# Side-chain swaps in a minibinder against a Paenibacillus GH127 domain protein

The starting design, a 65-residue minibinder, laid its strands and loops across a largely aromatic patch on its target. That target was the non-reducing end beta-L-arabinofuranosidase-like GH127 C-terminal domain-containing protein from Paenibacillus, possibly just one domain of it.

Target: MPVLRMKGHPYVRQIYGKVALQRGPFVYCLEEVDNGAGLYQLRLPIGSQFEVQPDDQLHAGLNVIHASGERWTAAEGWEEHLYRSDSRWIKESAPLKFIPYFTWANRGLGEMSVWIEETLSEDV

Starting design: SYEIFDIIIFEFRDPDDPDAIGVLQMALKDDDGKSRAALFFFKDKNGKLYAKLYEDGEFTRFDLN

Modelled complex:
């Protein structure tokens, strides 16, 4: 079964530019325990490949999805500014782990997101 | 015995019926507070609703009239 990058209807502004992963009947999500805090900073490059693997620690018989992603953080210079015209992003490699949505919140409190911003895989 | 923990409205696929579309998932916690099961709700090509329960690695289908 392929991993699908699902997009929402273009009128739904809250998820515009984002995708959710789906494989068979399962909708996937990101959880903080796997990916670190600040899930909103994570990006899924358009060209990233997916590795589907079992995760017996999470749920026996279910697969998770791994991908090479990025974390985008703001460069310096926001300490005294709410808005700027000249901001820059610091982009760092970040491995991503997606779990079946229904399995979230088994491992304590934390952030969860079904949707992730999609981006180009390289600076070109 | 399960309790509903969370609900998502989403479109997803039934691998056993490519003409059906999934419309809703319910995350279910068991008596130990573990998310071990889910209900998946689908609409077939004729607009009829059915559900699948996922537990213990298996799906069980229920027709919803």
């Amino acid at each position: 079964m392929p991993v699908l990058r699902m997009k929402g209807h273009p009128y739904v502004r809250q998820i515009y530019g984002k995708v959710a992963l789906q494989r068979g009947p399962f909708v996937y999500c990101l959880e903080e325990v796997d990916n670190g805090a600040g899930l909103y900073q994570l990006r899924l490059p358009i060209g990233s490949q997916f590795e589907v693997q079992p995760d017996d620690q999470l749920h026996a018989g279910l697969n998770v999805i791994h991908a090479s992603g990025e974390r985008w953080t703001a460069a310096e210079g926001w300490e005294e500014h709410l808005y700027r015209s000249d901001s820059r992003w610091i982009k760092e490699s970040a491995p991503l782990k997606f779990i079946p949505y229904f399995t979230w919140a088994n491992r304590g409190l934390g952030e969860m997101s079904v949707w992730i911003e999609e981006t180009l895989s390289e600076d070109v | 015995s399960y309790e509903i923990f969370d609900i998502i409205i989403f479109e997803f696929r039934d691998p056993d019926d490519p003409d059906a579309i999934g419309v809703l998932q319910m995350a279910l916690k068991d008596d130990d507070g573990k998310s071990r099961a889910a209900l998946f709700f689908f609409k077939d090509k004729n607009g009829k609703l059915y559900a699948k329960l996922y537990e213990d690695g298996e799906f069980t289908r229920f027709d919803l009239n």

The binder's first strand ran past target Tyr101 and Trp104, while later strands covered target Pro25, Phe26 and Phe102. All structures and outcomes here were computed, and none was confirmed by experiment. Each design was compared with the baseline, the best design up to that point.

## Phenylalanines 12 and 42 to methionine, tyrosine 54 to tryptophan

Binder Phe12 touched target Gln22 and Pro25, binder Tyr54 touched target Phe26, Leu62 and Phe102, and binder Phe42 had no consistent partner. Together the swaps were predicted to be deleterious. No reliable pose emerged to show which was responsible.

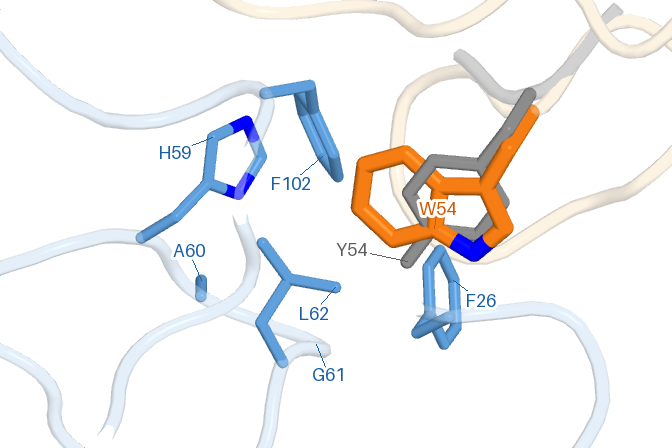
Tyrosine 54 to tryptophan near target Phe26, Leu62 and Phe102, with the old side chain gray, the new one orange and target residues blue. Here and below, any dashes link polar atoms that lie close in one sampled model; a bond that most other predictions lack is treated as absent in the text.

## Aspartate 6 to serine, isoleucine 8 to proline

Binder Asp6 hydrogen-bonded to target Tyr101 and Trp104, and binder Ile8 rested against target Tyr101 and Val114. Computed binding went down, and the binder's placement became uncertain. Proline lacks a backbone amide hydrogen and may have disrupted the first strand.

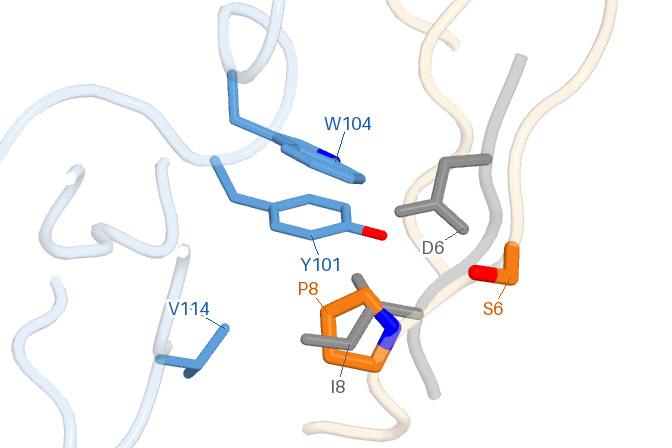
Aspartate 6 to serine and isoleucine 8 to proline near target Tyr101, Trp104 and Val114.

## Phenylalanine 12 to leucine

This swap removed a ring lying against target Gln22 and Pro25, and was predicted to be neutral. Leucine touched target Gln22 and Val27, and three hydrogen bonds disappeared elsewhere without evident cost. The ring seemed dispensable, but the baseline stayed unchanged.

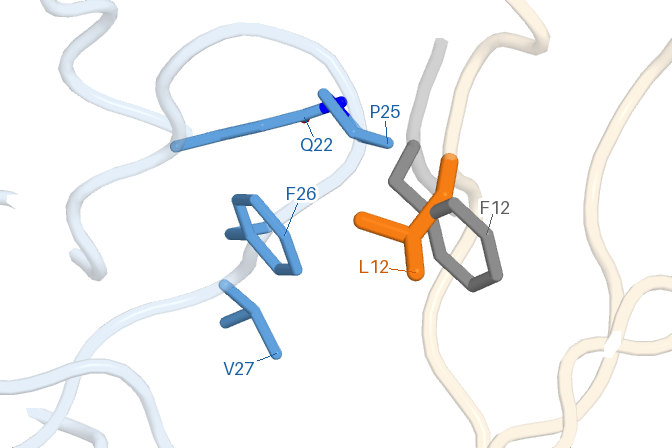
Phenylalanine 12 to leucine beside target Gln22, Pro25 and Val27.

## Isoleucine 8 to leucine, arginine 13 to lysine

Binder Ile8 contacted target Tyr101 and Val114, while binder Arg13 only grazed target Gln22, Gly24 and Pro25. Predicted affinity increased, and both swaps entered the baseline. Leucine kept target Tyr101 and exchanged Val114 for Val27, whereas lysine remained peripheral. Leucine's branching may have fitted this hydrophobic surface better, although neither swap was tested alone.

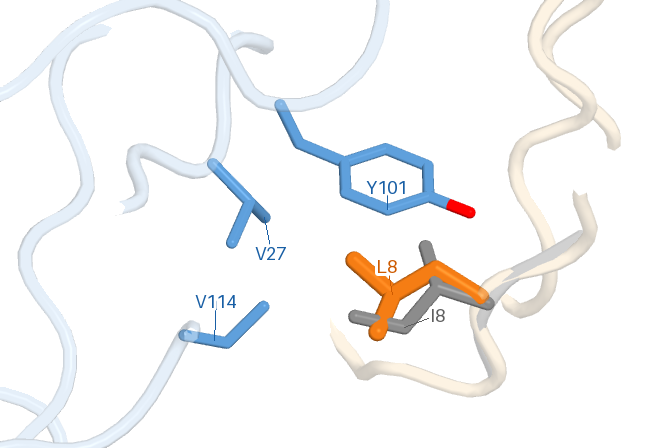
Isoleucine 8 to leucine among target Val27, Tyr101 and Val114.

## Leucine 8 to proline, lysine 13 to isoleucine

Binder Leu8 now met target Val27 and Tyr101, with binder Lys13 at the interface's fringe. The modelled interaction got much weaker, leaving no dependable pose. A proline-distorted strand was again plausible, though isoleucine could have contributed.

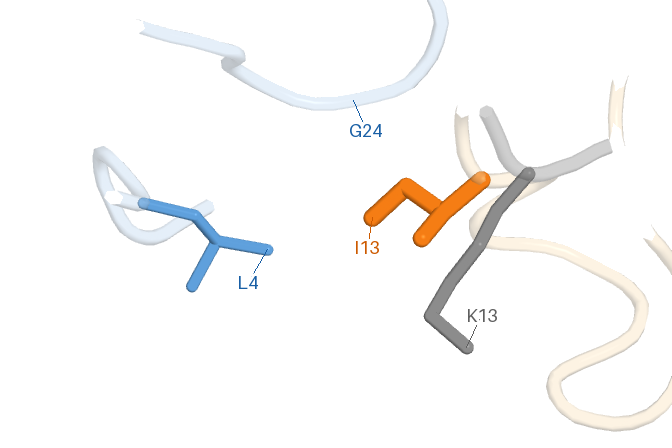
Lysine 13 to isoleucine near target Leu4 and Gly24.

## Lysine 29 to arginine

Binder Lys29 hydrogen-bonded to the backbone of target Ala105. Computed binding held steady, and the swap was set aside. Arginine made the same bond, suggesting that either positively charged donor could serve.

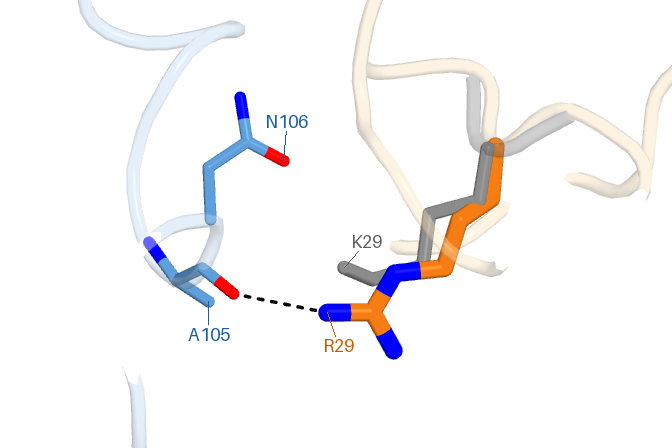
Lysine 29 to arginine beside target Ala105 and Asn106.

## Aspartate 6 to tyrosine

Binder Asp6 formed hydrogen bonds with target Tyr101 and Trp104. Replacing it was predicted to destabilize the complex. Tyrosine touched both rings and target Met112 but made neither bond, and binder Ile7 lost its backbone bond to target Tyr101. The added contacts apparently could not compensate for this polar network.

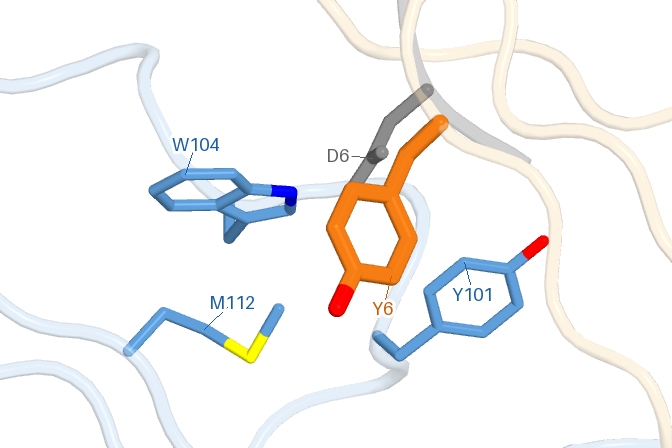
Aspartate 6 to tyrosine near target Tyr101, Trp104 and Met112.

## Aspartate 6 to serine, alanine 27 to valine

Binder Asp6 bridged target Tyr101 and Trp104, and binder Ala27 sat against target Phe102. Predicted affinity decreased. Serine kept both hydrogen bonds and valine additionally reached target Tyr101, but binder Ile7 lost its backbone bond to that tyrosine. Valine may have crowded the target helix, though this design could not separate the swaps.

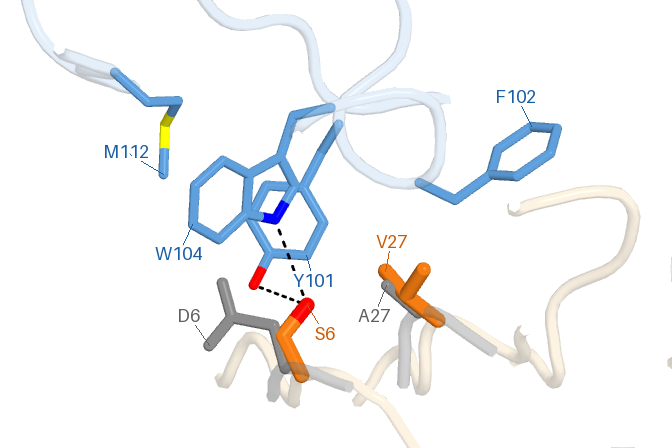
Aspartate 6 to serine and alanine 27 to valine near target Tyr101, Phe102 and Trp104.

## Phenylalanine 10 to methionine

Binder Phe10, on the first strand, occupied a hydrophobic site formed by target Met6, Ala20, Val27 and Trp115. The modelled interaction got stronger, and methionine joined the baseline. It touched the same residues, while binder Leu8 gained a backbone bond to target Tyr101 and contact with target Val114. A flexible side chain probably let the strand settle better than the rigid ring had.

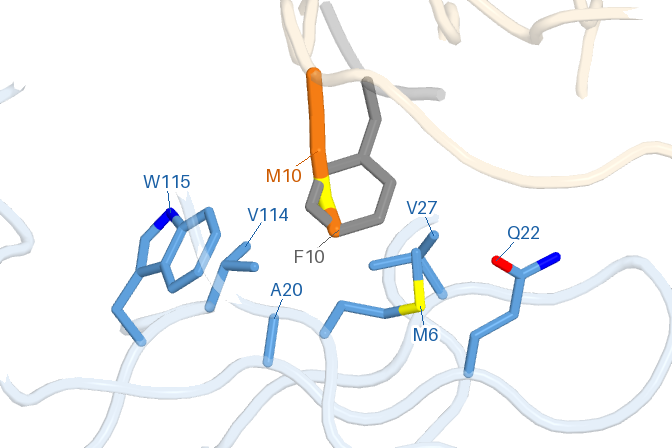
Phenylalanine 10 to methionine among target Met6, Ala20, Val27 and Trp115.

## Leucine 8 to glutamine, serine 35 to valine

Binder Leu8 lay against target Val27, Tyr101 and Val114, and binder Ser35 hydrogen-bonded to the backbone of target Phe102. Computed binding went down sharply. Glutamine lost both target valines, and the binder's new valine touched target Phe102 and Asn106 but lacked serine's hydroxyl bond. Polarity on a hydrophobic patch, branching in a close-fitting loop, or both could explain the drop.

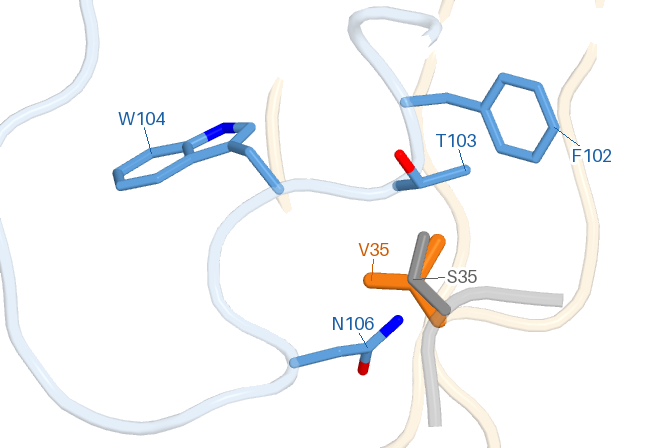
Serine 35 to valine near target Phe102, Thr103 and Asn106.

## Alanine 27 to tryptophan

The methyl group of binder Ala27, on the second strand, met target Phe102. The swap was predicted to be strongly deleterious. No trustworthy pose remained, probably because the large indole could not fit against the target helix.

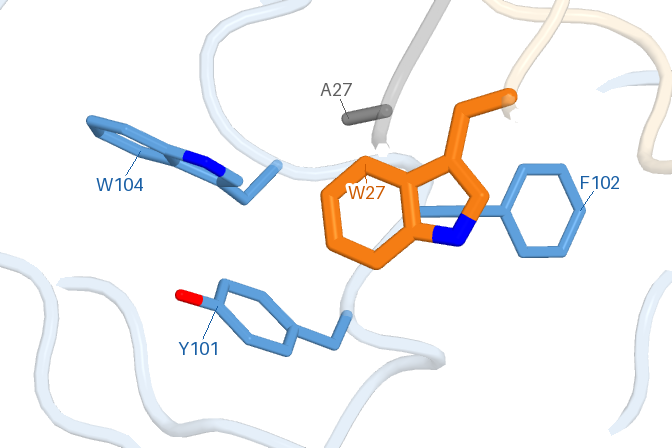
Alanine 27 to tryptophan near target Tyr101, Phe102 and Trp104.

## Aspartate 6 to serine, leucine 8 to glutamine, serine 35 to valine

Binder Asp6 and Leu8 both engaged target Tyr101, while binder Ser35 bonded to target Phe102 and Asn106. Predicted affinity decreased greatly, and the binder could not be placed reliably. The glutamine and valine pair had already fared badly, so the added serine need not have been responsible.

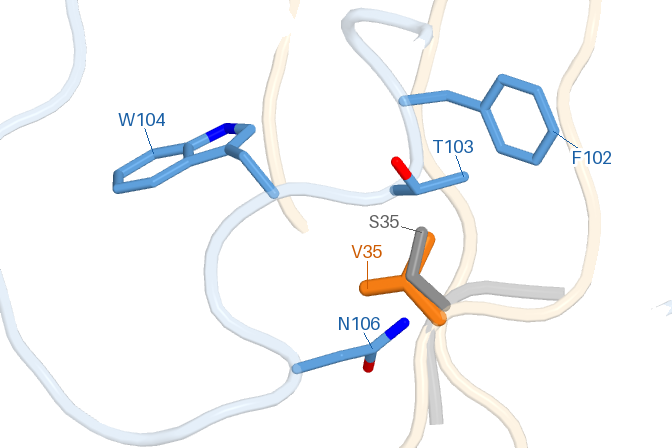
Serine 35 to valine beside target Phe102, Trp104 and Asn106.

## Alanine 37 to tyrosine, tyrosine 54 to methionine

Binder Ala37 only brushed target Phe102, whereas binder Tyr54 spanned target Phe26, Leu62 and Phe102. The modelled interaction got far weaker. Methionine lost target Leu62, and the new tyrosine added little contact. Losing the broad ring at position 54 was a likely cause, though it was not isolated.

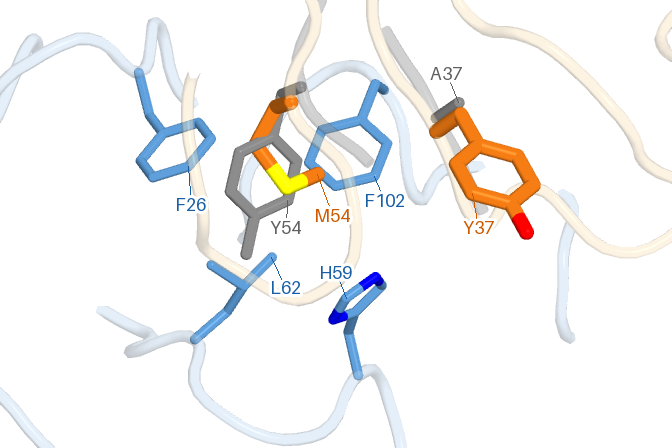
Tyrosine 54 to methionine and alanine 37 to tyrosine near target Phe26, Leu62 and Phe102.

## Aspartate 6 to isoleucine, methionine 10 to valine, phenylalanine 40 to methionine

Binder Asp6 bonded to target Tyr101 and Trp104, binder Met10 filled the site beside target Trp115, and binder Phe40 met target Phe26. The swaps were predicted to destabilize the complex severely, with no credible pose to inspect. Isoleucine's inability to form side-chain hydrogen bonds, valine's short reach and the missing ring could each have mattered.

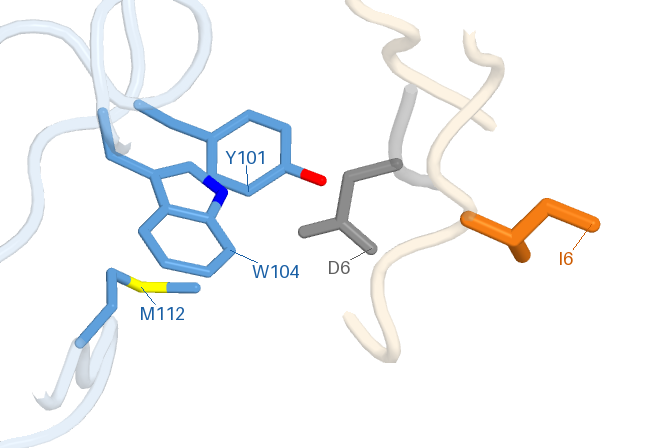
Aspartate 6 to isoleucine, laid onto the baseline's pose, near target Tyr101, Trp104 and Met112.

## Lysine 29 to arginine, lysine 34 to isoleucine, serine 35 to alanine

Binder Lys29 and Ser35 bonded to the backbones of target Ala105 and Phe102, respectively, and binder Lys34 skimmed target Asn106. Computed binding went up, and all three swaps were carried forward.

Arginine now bonded to the backbones of target Phe102 and Trp104. Alanine rested on target Thr103, isoleucine stayed peripheral, and binder Gly33 gained a backbone bond to target Asn106. Since arginine alone had been neutral earlier, the swaps may have cooperated, with loss of the serine hydroxyl freeing a target carbonyl for arginine.

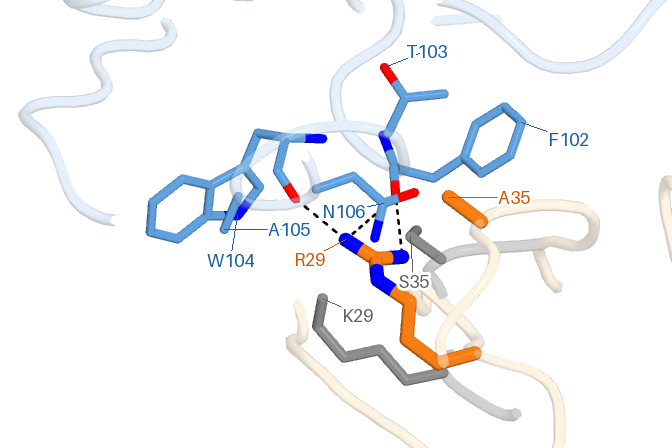
Serine 35 to alanine and lysine 29 to arginine along target Phe102 through Asn106.

## Aspartate 6 to serine, asparagine 46 to aspartate

Binder Asp6 still held target Tyr101 and Trp104, while binder Asn46 had no lasting target contact. The pair was predicted to be neutral and was not kept. Serine preserved both hydrogen bonds, suggesting that charge was unnecessary there. This also pointed to valine in the earlier swap of positions 6 and 27, although the baseline had since changed.

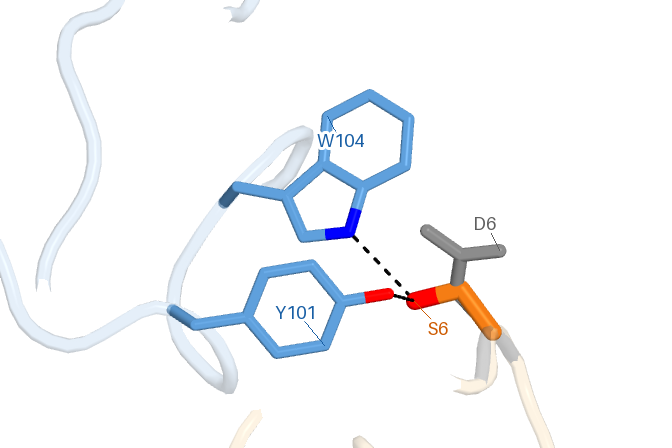
Aspartate 6 to serine beside target Tyr101 and Trp104.

## Asparagine 46 to aspartate

Binder Asn46 lay in a loop away from the interface. Predicted affinity was essentially unchanged, and the baseline stood. Aspartate likewise found no partner, which probably explained the result.

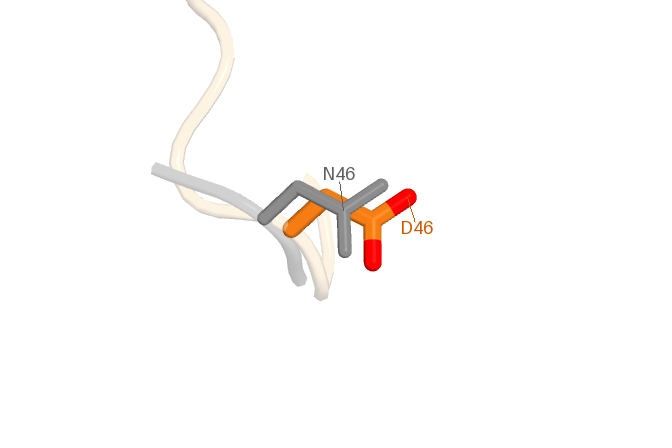
Asparagine 46 to aspartate, with no target residue close enough to draw.

## The final design and its swaps

The best design carried isoleucine 8 to leucine, phenylalanine 10 to methionine, arginine 13 to lysine, lysine 29 to arginine, lysine 34 to isoleucine and serine 35 to alanine. Its interface was confidently modelled, and its computed binding was far stronger than at the start.

Final design: SYEIFDILIMEFKDPDDPDAIGVLQMALRDDDGIARAALFFFKDKNGKLYAKLYEDGEFTRFDLN

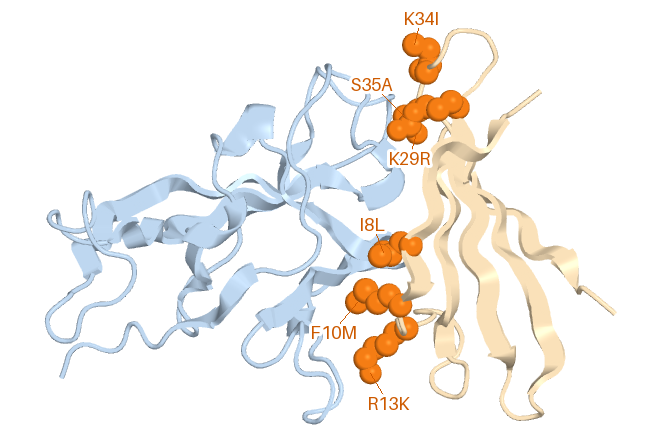
The final complex, with the target pale blue, the binder pale orange and changed side chains as orange spheres.

Against this target, the predictions favored a first strand able to make backbone bonds to target Tyr101. Along it, they favored a small hydrogen-bonding residue at binder position 6, a nonpolar one such as leucine at 8, and flexible methionine at 10. Small binder Ala27 suited target Phe102, while binder Phe40, Tyr54 and Phe59 gave aromatic cover to target Phe26. Binder Arg29 and Ala35, introduced with Ile34, suited the target stretch from Phe102 to Asn106.

The predictions disfavored large rings at binder positions 6 and 27. Proline or glutamine at 8, valine at 27 or 35, and replacement of binder Tyr54 also looked best avoided, though each was seen only alongside other swaps.